# Interface requirements of a nanobody against a bacterial DUF1844 protein

The target is a bacterial DUF1844 domain-containing protein: MEEKERREELPPVNFSMFVLSLNTSALVHLGELPDPHTQEKKKNLPLAKQTIDILDMLKEKTRGNLTREEEKLLDSILYELRMIFLRVSGQ

The starting nanobody, numbered sequentially along its chain, is: QVQLQESGGGLVQPGGSLRLSCAASGFTSDNYFLSWVRQAPGEGREWVSSIYLRYSPTYYADSVKGRFTIARDNVKNTLYLLMDSLKSDDTAVYYCARLTVFFFNYYFDYWGQGTQVTVSS

Predicted complex (target, then binder):
Amino acid sequence: MEEKERREELPPVNFSMFVLSLNTSALVHLGELPDPHTQEKKKNLPLAKQTIDILDMLKEKTRGNLTREEEKLLDSILYELRMIFLRVSGQ
Amino acid sequence: QVQLQESGGGLVQPGGSLRLSCAASGFTSDNYFLSWVRQAPGEGREWVSSIYLRYSPTYYADSVKGRFTIARDNVKNTLYLLMDSLKSDDTAVYYCARLTVFFFNYYFDYWGQGTQVTVSS
Repeated sequence: MEEKERREELPPVNFSMFVLSLNTSALVHLGELPDPHTQEKKKNLPLAKQTIDILDMLKEKTRGNLTREEEKLLDSILYELRMIFLRVSGQ
Repeated sequence: QVQLQESGGGLVQPGGSLRLSCAASGFTSDNYFLSWVRQAPGEGREWVSSIYLRYSPTYYADSVKGRFTIARDNVKNTLYLLMDSLKSDDTAVYYCARLTVFFFNYYFDYWGQGTQVTVSS
């Protein structure tokens, strides 16, 4: 009775899921994804930059402590978000 | 305009295998999770597996890890769930669903109609 398999309605939290959630939030603020509440695409570049800065901070604070897959994912996320930010904010 | 349609369910004996398909259309971005969620008779929904389309990391519930494989064909816009070593506990309606995560809130914003999987001897 007490040894049955645990069921979860939502994916469990781990580092990769967390940084992907921040990726999605940055993309919403960049106007690349619709806001999940309004379904509208609106830019908020200060919040986009803040979210990217949080990801940058996570990279620094986790230096030497990520798996290869986690490091590659975070690096890919940061590279692409920075490129989008330049496109949206620059010219 | 996002549309998700499952297929490939059926009756299978314990230890058998099935491949579920989810035809996906209407996506304007690959920065979303596609997921499999199942619901057994008389129970709540249980998350099974997800893939993030852009970067392709995959995630599995402990109950299916090592037995199920999620995969996507980018050319066909089709999500698969390859189910091996099926057990009676795997009997459920399997839904394809799109998941977005905004900060710490999970949103399943599009669902298919589901496909029945029955594991019975």

All structures and outcomes here are computational predictions, which real binding may not follow.

## CDR3 and CDR2 along the target's M17–S25 stretch

In the first trial, the binder mutations V101→L/F103→G/Y106→L rank worse than the starting design, which remains the reference. L101 keeps the contact with target S21, but glycine gives up the ring that lay against target L22 and S25, and L106 reaches target P11 without L10. Binder Y107 also loses its hydrogen bond to target H37. Reduced aromatic coverage is a plausible cause.

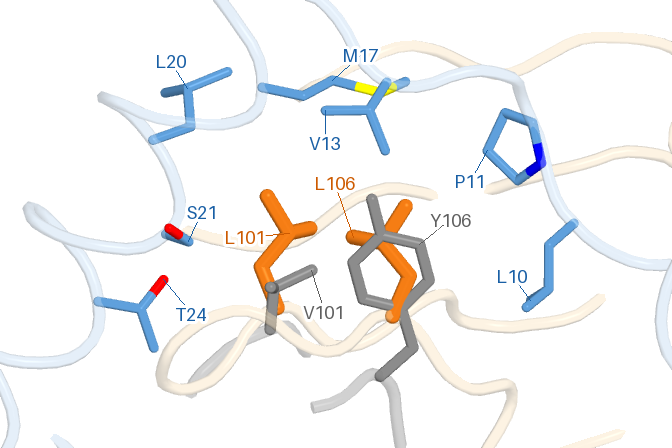
Y106→L and V101→L near target L10, P11 and S21, with old side chains gray, new ones orange and target residues blue. In every panel, a dashed line is a polar contact in that particular model; only those that persist from model to model count as bonds in the text.

With S29→Y/Y59→F, computed binding is essentially unchanged, and neither mutation is kept. Position 29 trades a marginal contact with target L33 for none, while F59 covers target N14, S16, M17 and L20 just as tyrosine does. In this pose, the hydroxyl at 59 seems dispensable.

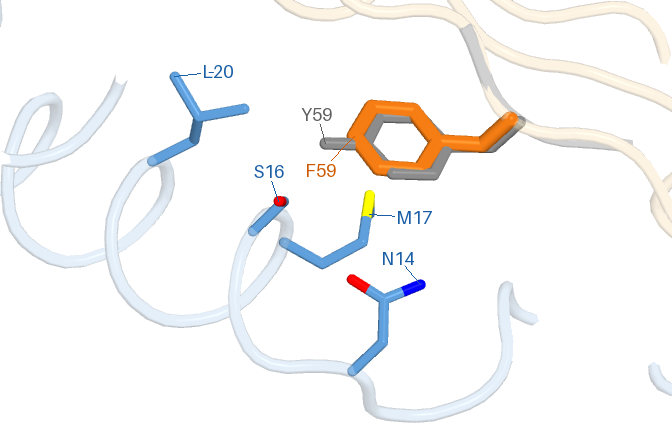
Y59→F beside target N14, S16, M17 and L20.

The combination Y55→N/Y59→M/F103→Y ranks far worse. Binder Y55 lies across target L20, L73, S76 and I77 and hydrogen-bonds to E80, whereas the small, polar asparagine holds none of them. M59 keeps target M17 and gains P11 but leaves N14, S16 and L20, and Y103 retains target S25 without L22. Uncovering the largely hydrophobic patch beneath Y55 probably contributes.

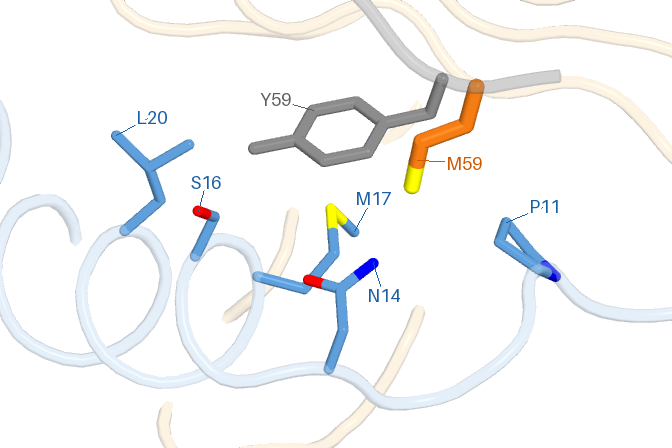
Y59→M with target P11, N14, S16, M17 and L20.

Computed binding goes down with Y32→K/V101→Q/Y106→N. Lysine only grazes target L33, on which the tyrosine rested. Q101 still meets target S21, but N106 holds L10 without P11. These polar side chains appear to be poor substitutes against nonpolar surfaces.

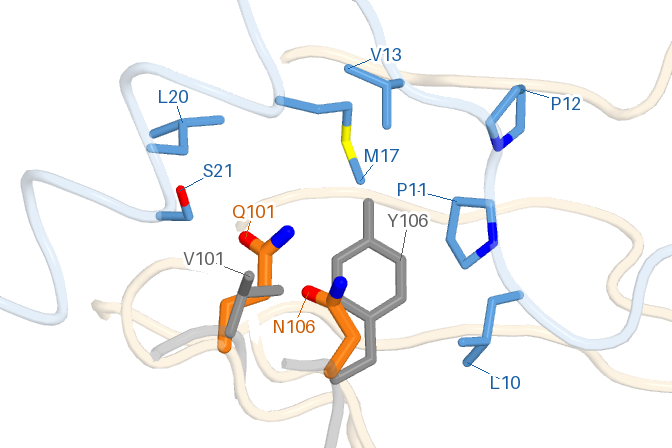
Y106→N and V101→Q near target L10, P11, M17 and S21.

## CDR3 and the target's E9–P11 segment

The pair F104→L/F108→Y ranks better and becomes the reference. F104 had no stable partner, whereas leucine settles against target S21 and L22. Y108 preserves the contact with target L10 and adds a hydrogen bond to the E9 backbone, an interaction its hydroxyl is equipped to make. Either mutation may account for the gain, which comes although binder F102 withdraws from target S25 and V28.

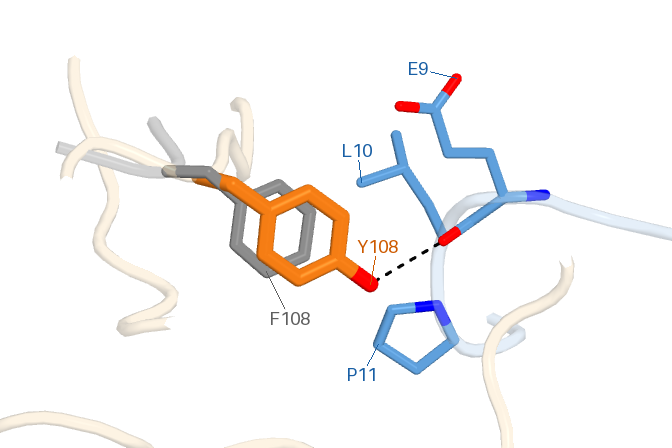
F108→Y beside target E9, L10 and P11.

On that background, L99→A/N105→K/Y106→F sends computed binding up, and all three mutations are carried forward. Alanine relinquishes target P11, but K105 forms a salt bridge with target E9 where asparagine was unengaged. Y106 had hydrogen-bonded to the target backbone at M17 and S21; F106 instead lies along E9, L10, P11 and M17, pairing its own backbone with that of E9. The hold on this segment plausibly helps, though the pose also shifts and binder Y59 gains a hydrogen bond to target S16.

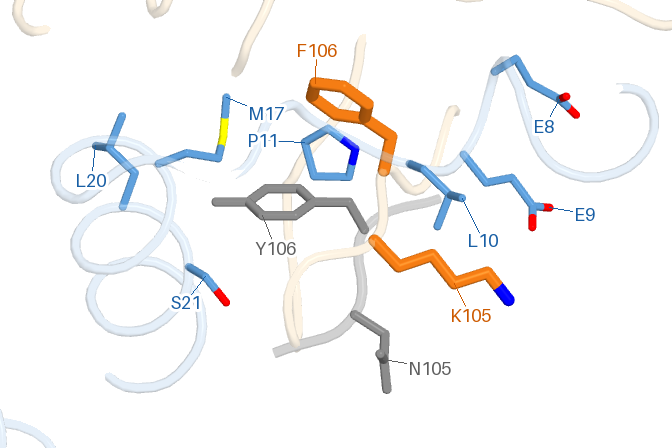
Y106→F and N105→K with target E9, L10, P11 and M17.

Against the new reference, F33→I/R54→V/F106→W ranks far worse. Isoleucine loses most of the contact that binder F33 made with target M17 and L20, and valine cannot replace the salt bridge from R54 to target E80. Tryptophan keeps target P11 and M17 but loses L10 and the backbone bond to E9, suggesting that a larger ring fits poorly.

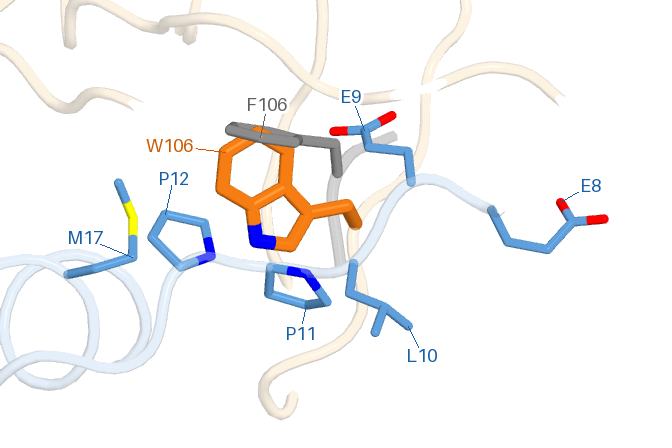
F106→W near target E9, L10, P11 and M17.

## Binder V101, F102 and the CDR2 tyrosines

Computed binding falls sharply with Y55→F/V101→P. F55 remains on its patch but loses target I77. Proline preserves the backbone hydrogen bond to target T24, yet gives up valine's contacts with M17 and L20. Lost hydrophobic contact and a more constrained loop could both contribute.

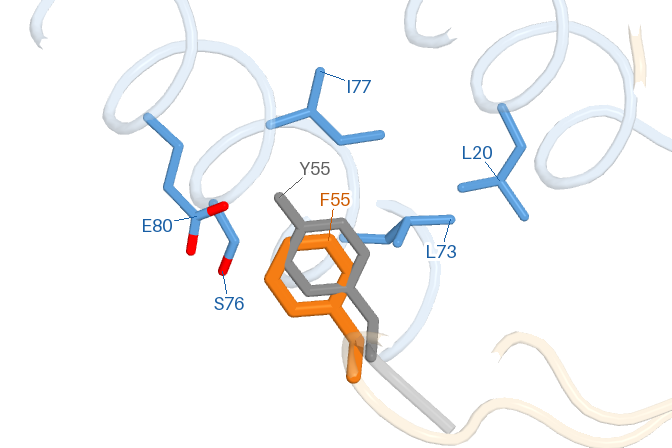
Y55→F among target L20, L73, S76, I77 and E80.

The trial of V101→A/K105→N also ranks far worse. Alanine, like proline, fails to reach target M17 and L20. Restoring asparagine removes the salt bridge to target E9, and the neighbouring binder F106 loses its backbone bond to that residue. Lysine may therefore help position the loop as well as complementing a charge.

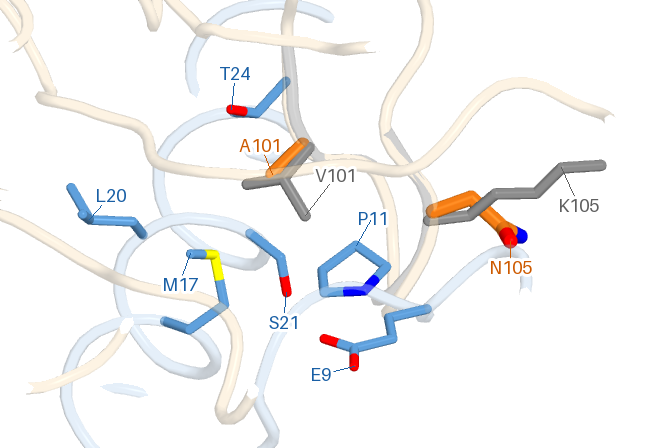
V101→A and K105→N with target E9, M17, L20 and S21.

With V101→W/F102→L/L104→I, computed binding drops steeply. Tryptophan keeps valine's partners and adds target P11, while L102 exchanges target H37 for T24. I104 loses both the contact with target F18 and the backbone hydrogen bond to S21, and binder F106 detaches from target E9. Extra bulk at 101 or branching near the backbone at 104 may displace the loop.

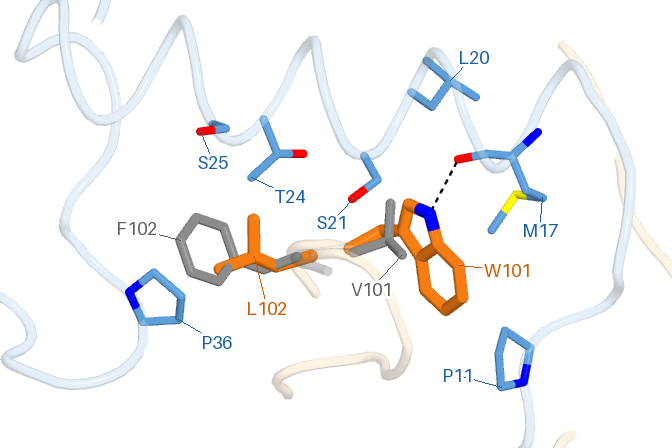
V101→W and F102→L near target M17, L20, T24, S25 and P36.

The design carrying Y32→F/R54→A/F102→S ranks far below the reference. F32 maintains the contact with target L33, so the other mutations are likelier causes. Alanine removes the salt bridge to target E80, and serine abandons the surface formed by target S25, P36 and H37, which a broad aromatic ring can span.

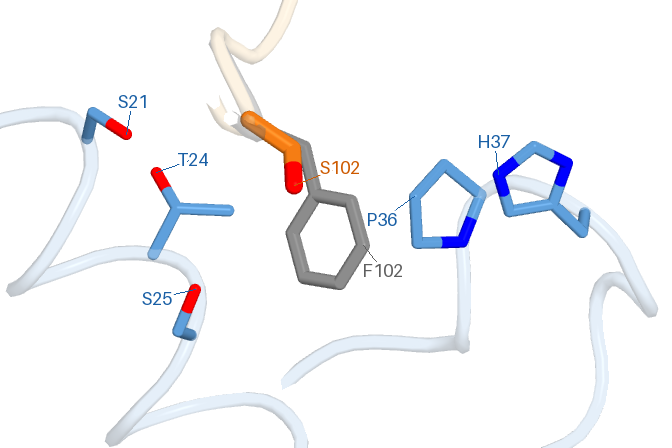
F102→S with target S21, S25, P36 and H37.

For Y55→F/Y59→S/F106→H, computed binding again goes far down. Here F55 keeps all of tyrosine's partners. Serine retains only target M17, losing P12, L20 and the hydrogen bond to S16, while histidine retains only target P11. The contacts point toward the smaller, more polar residues at 59 and 106, without excluding a cost at 55.

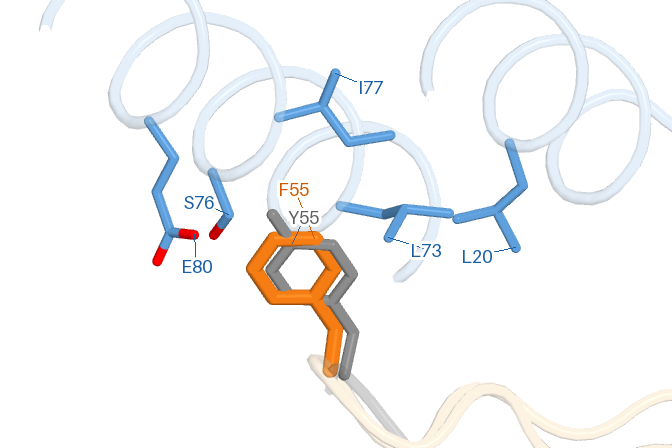
Y55→F beside target L73, S76, I77 and E80.

## CDR1 and its neighbouring loops

The mutations N31→Y/P57→L rank better and together define a new reference. Y31 meets target L27 and L33, as asparagine did, but offers these leucines a broader nonpolar face. P57 only brushed target L20, whereas leucine reaches L73, and binder Y55 regains target L20. Better hydrophobic coverage is a reasonable explanation, though neither mutation is tested alone.

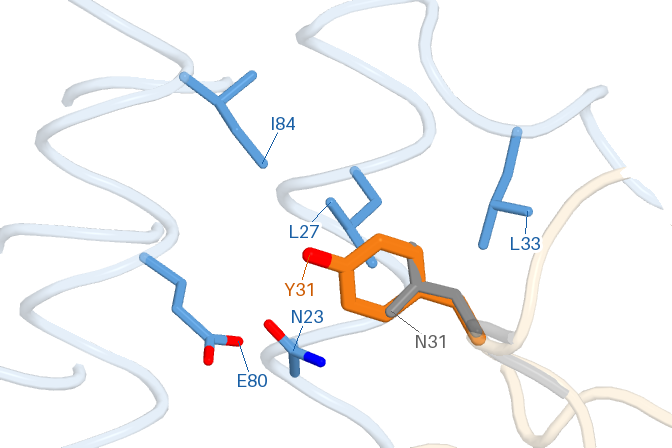
N31→Y near target N23, L27 and L33.

Computed binding goes down with Y31→R/T100→E. Arginine gains a salt bridge to target E80 but leaves L33, and E100 makes a fuller contact with target T24 than threonine did. The contacts do not clearly explain the decline; the new salt bridge may add little because binder R54 already pairs with target E80.

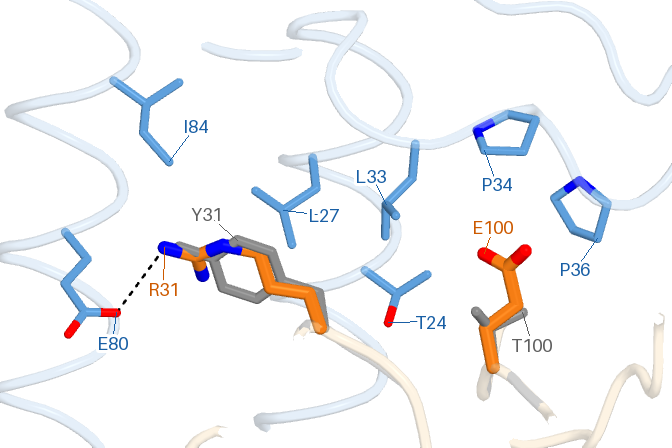
Y31→R and T100→E with target T24, L27, L33 and E80.

The set L57→P/F102→R/F106→L ranks far worse. Proline surrenders target L73. R102 gains a hydrogen bond to target S25 and a salt bridge to D35 but loses H37. L106 keeps the backbone bond to target E9, yet its side chain covers only P11. The added polar interactions apparently fail to offset the lost nonpolar contact.

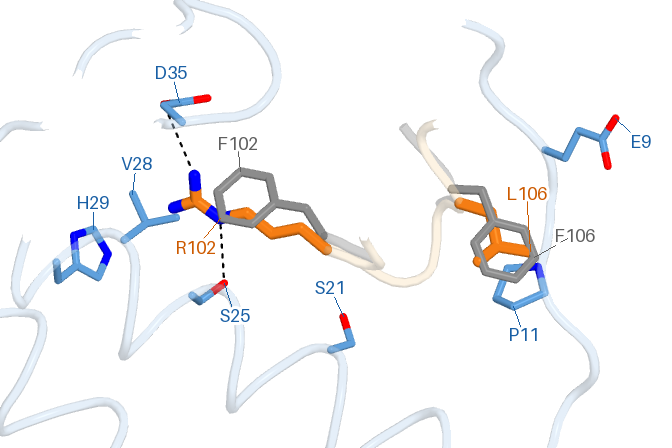
F102→R and F106→L near target E9, P11, S25 and D35.

With S29→M/Y52→W/Y55→F, computed binding declines sharply. M29 finds no lasting partner, and W52 contacts target L20 as tyrosine did. F55 keeps target L73 and S76 and picks up K72, but loses L20, I77 and the hydrogen bond to E80. The missing hydroxyl, or crowding by the nearby tryptophan, may move the ring off its site.

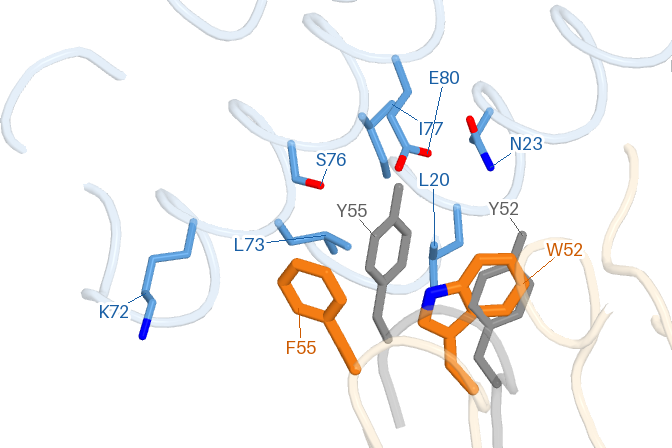
Y55→F and Y52→W with target L20, K72, L73, I77 and E80.

## The assembled interface

The best design carries N31→Y/P57→L/L99→A/F104→L/N105→K/Y106→F/F108→Y. It ranks far better than the starting nanobody, and its interface is predicted with confidence.

Its sequence is: QVQLQESGGGLVQPGGSLRLSCAASGFTSDYYFLSWVRQAPGEGREWVSSIYLRYSLTYYADSVKGRFTIARDNVKNTLYLLMDSLKSDDTAVYYCARATVFFLKFYYDYWGQGTQVTVSS

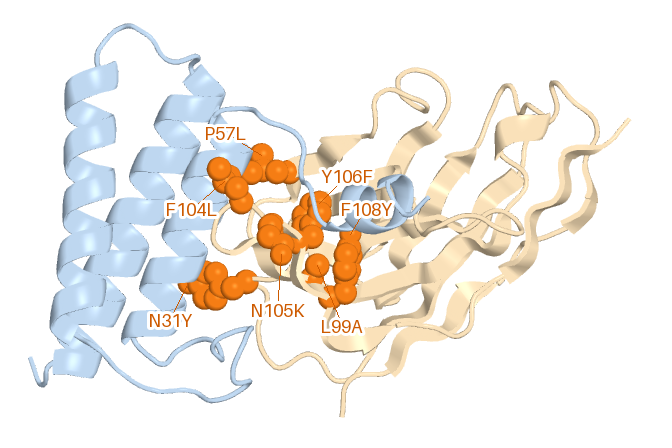
The whole final complex, with the target pale blue, the binder pale orange and side chains that differ from the start as orange spheres.

The predictions favor a binder that covers the target's nonpolar surfaces with closely fitting side chains. Binder F33, Y52, Y59 and V101 gather around target M17 and L20, with L104 beside F18. Tyrosine at 55 and leucine at 57 suit the patch around target L73, aromatic residues at 31 and 32 suit the L27/L33 patch, and binder F102 and Y107 cover target P36 and H37.

The favored polar interactions centre on the target's glutamates. Binder R54 and Y55 engage target E80, while K105 and the backbone of F106 hold target E9, and Y108 bonds to the backbone of target E8. At 106, phenylalanine gives the fullest modelled coverage of the adjoining surface.

The predictions disfavor designs that replace interface aromatics with small or polar residues, remove the positive charge at 54 or 105, drop the hydroxyl at 55, replace V101, or introduce tryptophan at 52 or 106. Because these mutations are all tested in combination, each individual preference remains an inference.